# Antibody Fv mutations against a Bdellovibrio KH domain-containing protein

Target, a KH domain-containing protein from Bdellovibrio: MSEQEKLDARETGKKILHSILHEMLDHAEKVCVEYSVGDRTTVYKVNCHPQSLGQLIGSKGKNIGGIRAVISAMMARKGIRAIIEIPYVAHNNTRMEFSE

Starting Fv: VH: QVQLKQSGPGLVQPSQSLSITCTVSGFSVDYNRIHWVRQSPGKGLEWLGLIDSDGDAEYSPAFISRLSISEDNSKSQVFFKMNSLQADDTAIYFCARDNLLISDNVMAYWGQGTSVTVSS VL: DIVMTQSQKFMSTTVGDRVSITCKASQNKDIMVAWYQQKPGQSPKLLIYSDDRRYTGVPDRFTGSGSGTDFTLTISNMQSEDLADYFCQQNNLGGTLTFGGGTKLEIK

A model of the two together, with the target as the first chain:
Amino acid sequence: MSEQEKLDARETGKKILHSILHEMLDHAEKVCVEYSVGDRTTVYKVNCHPQSLGQLIGSKGKNIGGIRAVISAMMARKGIRAIIEIPYVAHNNTRMEFSE
Amino acid sequence: QVQLKQSGPGLVQPSQSLSITCTVSGFSVDYNRIHWVRQSPGKGLEWLGLIDSDGDAEYSPAFISRLSISEDNSKSQVFFKMNSLQADDTAIYFCARDNLLISDNVMAYWGQGTSVTVSS
Amino acid sequence: DIVMTQSQKFMSTTVGDRVSITCKASQNKDIMVAWYQQKPGQSPKLLIYSDDRRYTGVPDRFTGSGSGTDFTLTISNMQSEDLADYFCQQNNLGGTLTFGGGTKLEIK
């Protein structure tokens, strides 16, 4: 698969993921999807309004779990390993970078 | 800083019940799931079940008949109760919090463990 | 249930070596694997999630790899503090979570 075909596939995944979240979450105008390409894994990073985080995760994590399963399967057909992270928690987990 | 602190008895007689309390503290996302895992020399790490922040519990099929997980969110506490203990239930029992923001069912934070010995 | 097998129960190594710990799933169910380190008397600590993503604060000498049923944790430039037990864990959508039996790293 050419690098252009992989780029197109990643952009398609970004649009589909954004569309799902836009329809699913309150405060849809705050939905943002970006991605980075690592050595073996494309990482989709999702942000939304803080009040919509519960809708994104869903009871028992079922909403985010289902979204991960669909996106992973879709991208795997194109030879791309993809995962989804919600960087909101990164603020809490990066405290050690500044404190000492 | 997320912390999980466990309490409960260390010595249990056969056929009795085990109760452990896991108290969760620190800055964390609102949507925590607490897993229970035990560790024994013969069987290694075994997942026992979980409870989500809505109070819904899921149990491993191997333990569902004798395991109960409940919560008191006002005290940030999760309660583990297992009935009818036998010698092969001797293990270290852990509560652990997963981090759904990075992946499904990945236990980023662990309690210190409760060492349980079942003897006559 | 998906059985996770770590075929090497013990591995002898020396400081500075490159060590690879393997974990094999009994079924190809599009799982993702996490890796934990456990030192004596301590709780497991998360090292790797989603097969190859390093958790915050984990040194970059720890790398995860693999897909399908075959997964590997590699420790480059082995350090004395890396002597520990290592466990893989699979996620399971709608089922029981399972762990590998563990691999203990020992000094040669």

The starting heavy chain meets a helix and loop spanning target Gly54 to Arg68, including the exposed Lys60, and pairs backbones with Ile86. The light chain covers Arg81 and the strand bearing Ile83 and Glu85.

H: and L: mark the binder's heavy and light chains, each numbered sequentially; unprefixed residues are the target's. Each variant is built on and compared with the reference, the best design so far. All structures and binding outcomes here are computed, not measured.

## H:F27L, H:Y31R, L:Y49I and L:S50M

With these four mutations, predicted affinity falls sharply. In the reference, H:Tyr31 rests against Gly54 and Ile57, L:Tyr49 hydrogen-bonds to Glu85, L:Ser50 touches Arg81 and Ile83, and H:Phe27 has no lasting contact. The variant yields no reliable pose, so the damage cannot be localized.

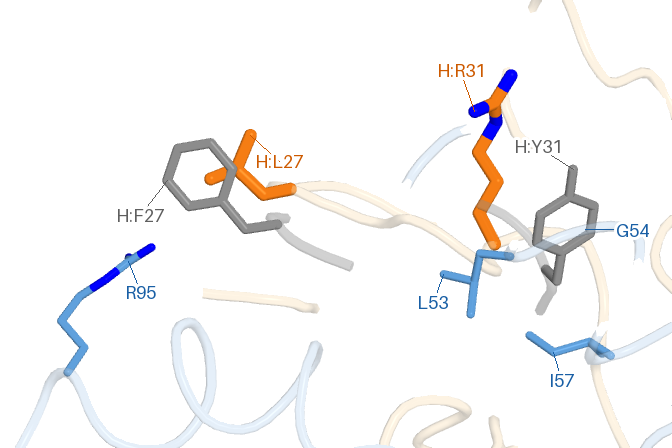
H:Y31R and H:F27L overlaid near Gly54, Ile57 and Arg95, with old side chains gray, new ones orange and target residues blue. The close-ups each come from a single predicted structure, whose polar contacts are dashed; some don't hold up in repeat predictions, and the text doesn't count them.

## H:R33N and L:D51A

This pair is a large predicted win and becomes the reference. In CDR-H1, H:Asn33 keeps the hydrogen bond to the Lys60 backbone and adds packing against that residue. The pose shifts, bringing H:Leu50 onto Lys60 and H:Leu100 onto Gly61. Removing a positive charge beside the lysine plausibly helps, though the mutations are not tested separately. In CDR-L2, L:Ala51 gives up a salt bridge to Arg81.

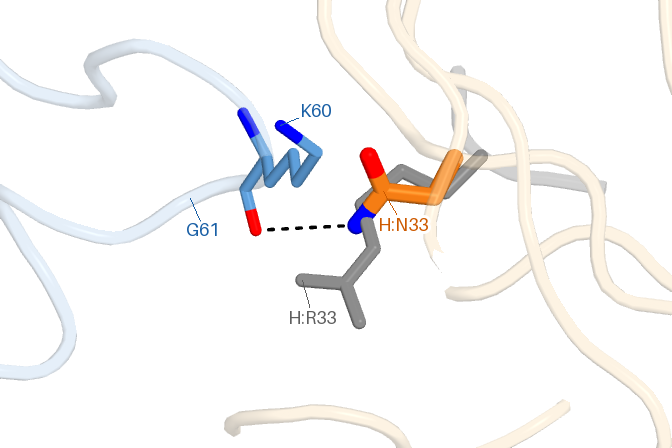
H:R33N beside Lys60 and Gly61.

## H:Y31F, H:L100Y, L:Y49F and L:S50D

Swapped into the reference, these changes severely impair modelled binding. H:Phe31 packs as the tyrosine did, but L:Phe49 lacks the hydroxyl that bonded to Glu85, and L:Asp50 trades Ile83 packing for a backbone bond to Arg81. H:Tyr100 reaches the Lys60 backbone, while H:Asn33 and H:Asp52 lose their bonds to it, suggesting that the ring displaces them.

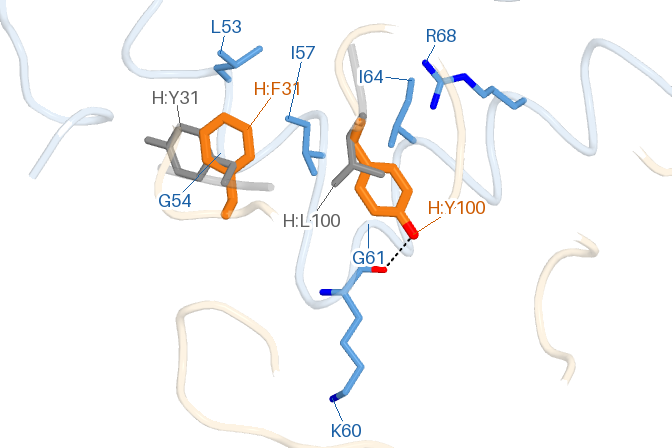
H:L100Y and H:Y31F with Leu53, Ile57, Lys60 and Ile64.

## H:L100V and L:G94L

This variant shows essentially unchanged predicted binding, and the reference stays. In CDR-H3, the shorter H:Val100 loses Gly61 but retains Ile57 packing and the backbone bond to Arg68, which apparently suffices. Neither residue at L:94 holds a contact.

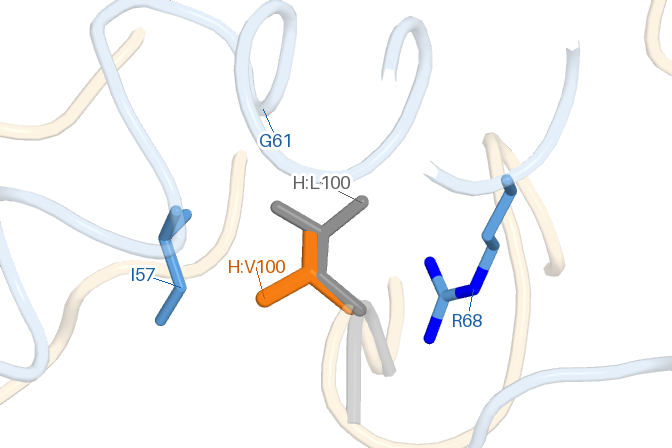
H:L100V near Ile57, Gly61 and Arg68.

## H:N33S and L:A51D

These mutations are expected to lower affinity. H:Ser33 only grazes Lys60, losing the asparagine's hydrogen bond and packing. L:Asp51 forms salt bridges with Arg40 and Arg81, yet the pair still loses, which suggests that the hold on Lys60 matters more than these charge pairs.

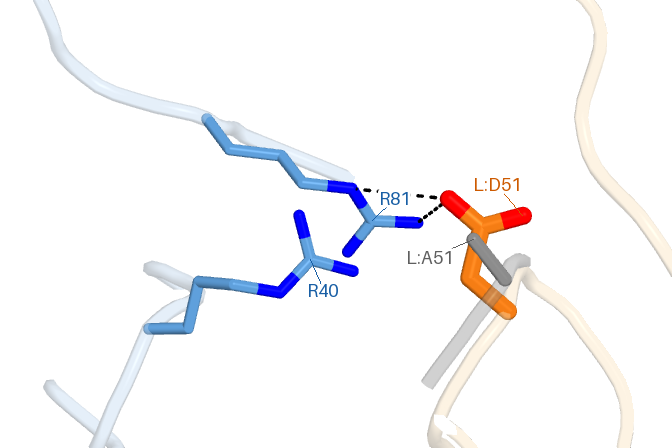
L:A51D facing Arg40 and Arg81.

## H:Y31M, H:D52N, H:L100F and L:Y49F

When these go into the binder, predicted affinity drops steeply. They alter the reference's contacts with Leu53, Gly54 and Ile57 (H:Tyr31), Ser59 and Lys60 (H:Asp52), Ile57 and Gly61 (H:Leu100), and Glu85 (L:Tyr49). No dependable pose emerges to show which matters most.

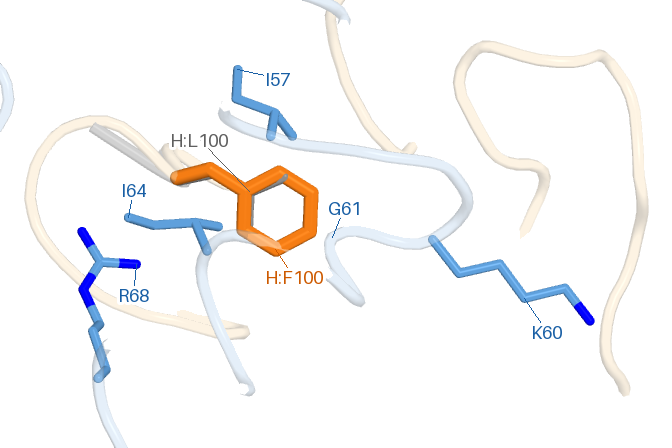
H:L100F among Ile57, Lys60, Gly61, Ile64 and Arg68.

## H:S28T, H:E58D, L:D52S and L:L93H

This set is a predicted winner and becomes the reference. In CDR-H2, the shorter H:Asp58 moves its salt bridge from Lys62 to Lys60, and the H:Ala57 backbone also bonds to Lys60. L:Ser52 replaces a salt bridge to Arg81 with a hydrogen bond and lets go of Thr41. H:Thr28 and L:His93 lose their predecessors' peripheral contacts. The tighter hold on Lys60 is a plausible, though not isolated, cause.

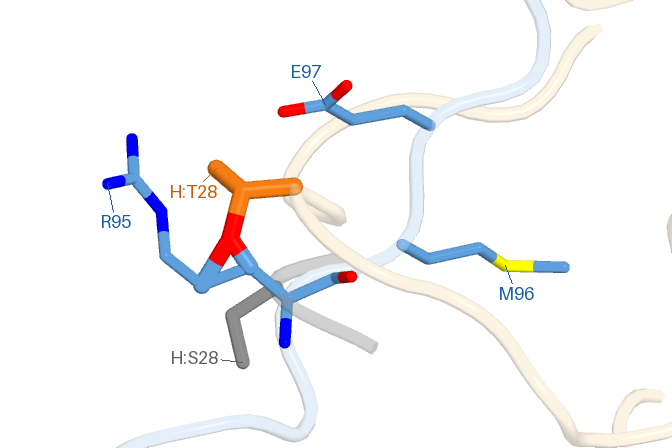
H:S28T overlaid near Arg95, Met96 and Glu97.

## H:L101V and H:I102V

Shortening these CDR-H3 residues greatly weakens modelled binding. H:Val101 keeps the backbone pairing and packing with Ile86 and adds Tyr88, while H:102 stays marginal to the interface. The pose shifts and H:Leu100 leaves Gly61, but these modest changes do not explain so large a drop.

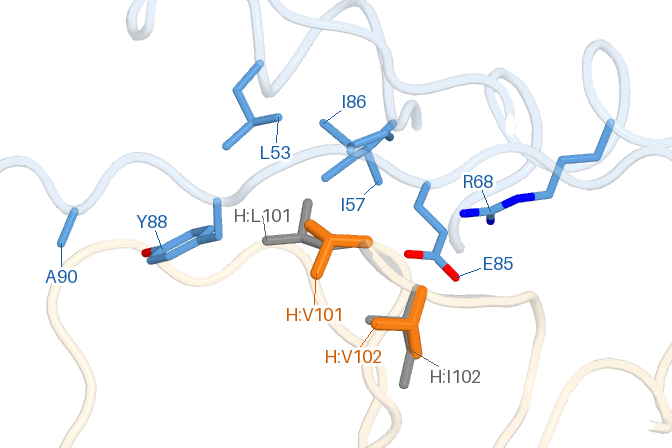
H:L101V and H:I102V near Ile57, Arg68, Ile86 and Tyr88.

## H:T28S and H:L101T

This variant shows reduced predicted binding. H:28 stays clear of the target, and H:Thr101 preserves the leucine's contacts with Ile86. Threonine, like valine, is shorter than leucine and branches next to the backbone, so both may fit this nonpolar spot less well.

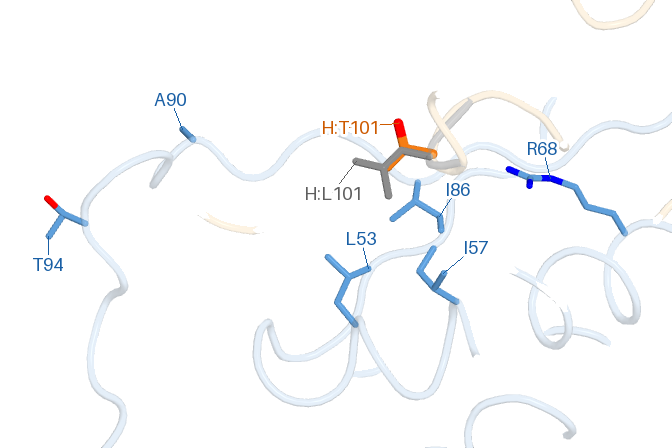
H:L101T near Leu53, Ile57 and Ile86.

## H:S103Q and L:A51Q

These mutations are expected to weaken binding. L:Gln51 packs against Arg81, which the alanine only brushed, and H:103 still just skims Arg68. The pose shifts and the H:Leu101 backbone gains a bond to Arg68, so the contacts leave the loss unexplained.

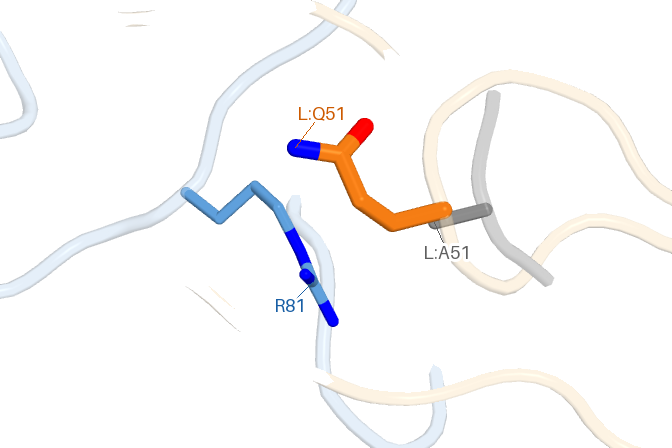
L:A51Q beside Arg81.

## H:V29T and L:G95L

With this pair, predicted affinity holds about level, and the reference stays. Neither the CDR-H1 nor the CDR-L3 position makes a lasting contact before or after, which probably explains the tolerance.

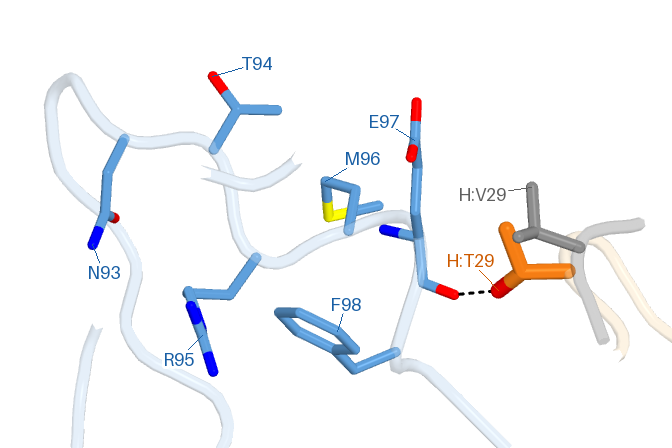
H:V29T near the target's Asn93 to Phe98 segment.

## H:L100A and L:Y49R

This pair is a heavy predicted loser, with no trustworthy pose. Alanine removes most of the side chain that covered Ile57 and Gly61. Arginine could in principle pair with Glu85, but it replaces the framework tyrosine that bonded there and sits near the positive L:Arg53. Either change could be responsible.

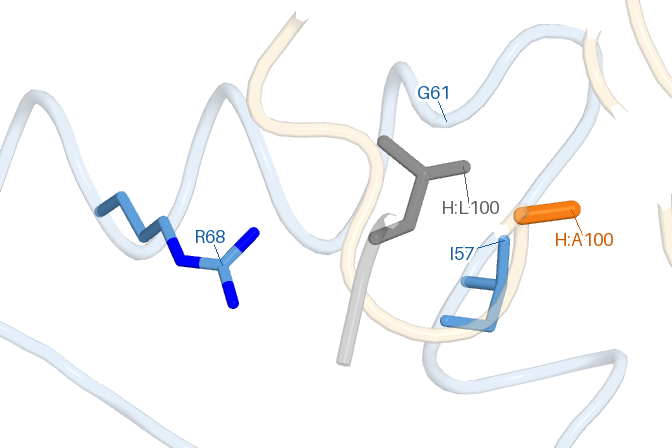
H:L100A overlaid near Ile57, Gly61 and Arg68.

## H:D30E, H:S103W, H:D104E and L:H93S

In the reference, these changes badly impair modelled binding. H:Trp103 packs against Arg68 and Ile83, H:Glu104 keeps the Arg68 salt bridge, H:Glu30 stays clear, and L:Ser93 grazes Gly65. The pose shifts, adding backbone bonds to Arg68 but breaking the H:Ala57 and H:Asp58 bonds to Lys60 and the L:Ser52 bond to Arg81. Added CDR-H3 bulk may lever the binder off those partners.

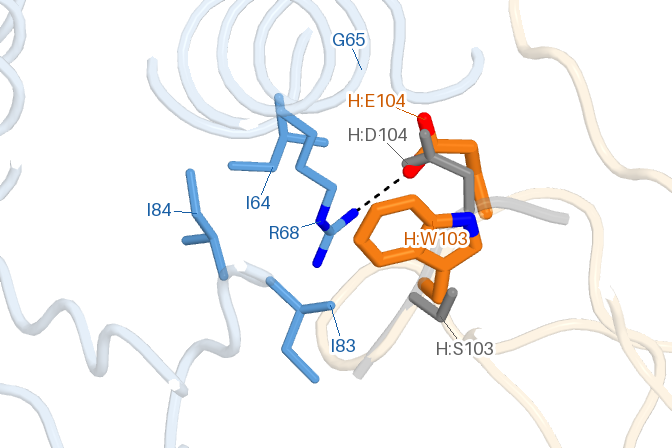
H:D104E and H:S103W near Gly65, Arg68 and Ile83.

## H:D104N and H:A108F

This variant shows improved predicted binding and becomes the reference. H:Asn104 exchanges the Arg68 salt bridge for hydrogen bonds to Arg68 and the Gly61 backbone; unlike a carboxylate, an amide can both accept and donate. As the pose shifts, the H:Leu101 and H:Ile102 backbones bond to Arg68, and H:Asp58 adds a salt bridge to Lys62. H:Phe108 makes no lasting contact but may help shape the loop.

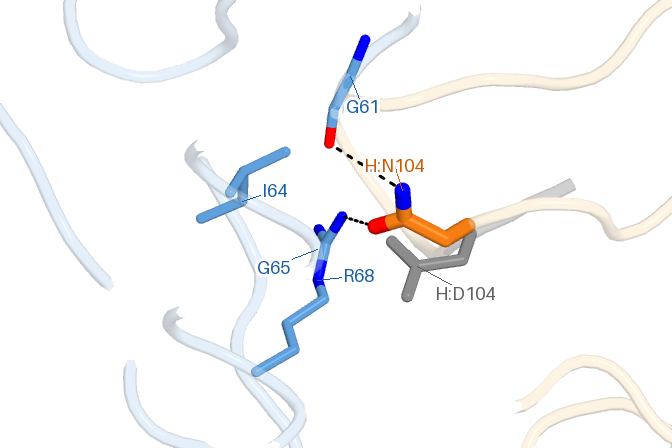
H:D104N with Gly61, Ile64, Gly65 and Arg68.

## H:S103Y and L:M32R

These mutations are expected to lower affinity. In CDR-L1, L:Arg32 bonds to Ser72 but abandons the methionine's packing on Arg81, perhaps repelled by the like charge. H:Tyr103, like the serine, barely engages the target. Elsewhere, contacts with Ser59, Lys62 and Ile83 disappear.

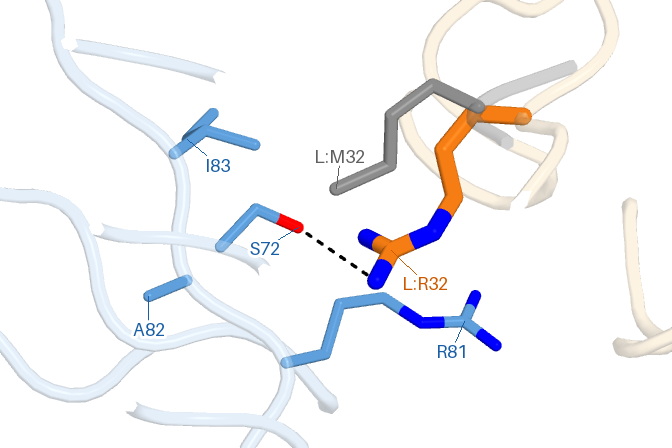
L:M32R near Ser72, Arg81 and Ile83.

## H:D52G and H:L100M

With these two, predicted affinity falls. H:Gly52 loses the hydrogen bonds to Ser59 and the Lys60 backbone, and new contacts from H:Asp54 and H:Asp56 apparently do not compensate. H:Met100 packs against Ile64 instead of Ile57, and H:Asn104 loses its Gly61 bond.

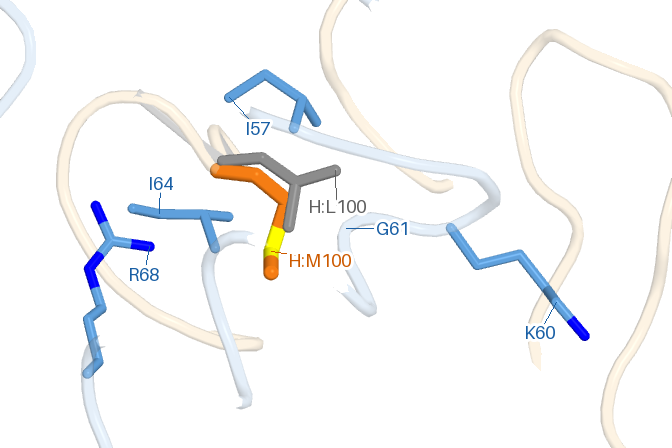
H:L100M among Ile57, Gly61, Ile64 and Arg68.

## Final design

The best design carries H:S28T, H:R33N, H:E58D, H:D104N, H:A108F, L:D51A, L:D52S and L:L93H. It is predicted to bind far better than the start, with a confidently modelled interface.

Final Fv: VH: QVQLKQSGPGLVQPSQSLSITCTVSGFTVDYNNIHWVRQSPGKGLEWLGLIDSDGDADYSPAFISRLSISEDNSKSQVFFKMNSLQADDTAIYFCARDNLLISNNVMFYWGQGTSVTVSS VL: DIVMTQSQKFMSTTVGDRVSITCKASQNKDIMVAWYQQKPGQSPKLLIYSASRRYTGVPDRFTGSGSGTDFTLTISNMQSEDLADYFCQQNNHGGTLTFGGGTKLEIK

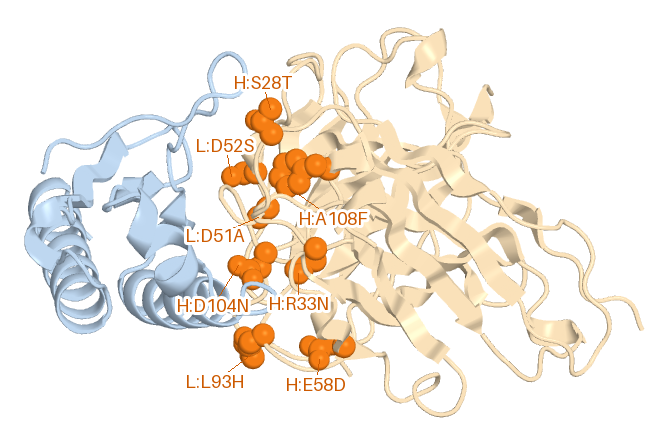
The final complex, with the target pale blue, the binder pale orange and side chains that differ from the start as orange spheres.

## What the target wants

The predictions favor surrounding Lys60: asparagine at H:33 and aspartate at H:52 for its backbone, H:Leu50 and H:Asp56 alongside, and H:Asp58 for its charge. In CDR-H3 they favor leucine or valine at H:100 against Ile57, leucine at H:101 against Ile86, serine at H:103, and asparagine at H:104 linking Gly61 and Arg68.

On the light chain, small neutral residues at L:51 and L:52 suffice beside Arg81, with L:Met32 packing there and L:Arg53 pairing with Glu85. H:Tyr31 and L:Tyr49 are best kept. Every variant replacing either fares far worse in the predictions, although neither is changed alone and L:Tyr49 is not among the final contacts.

The predictions disfavor variants with aromatics or alanine at H:100, shorter branched residues at H:101, larger ones at H:103, or arginine at L:32. These trends come from combined mutations, but they suggest that extra contacts are not worth loosening the hold on Lys60.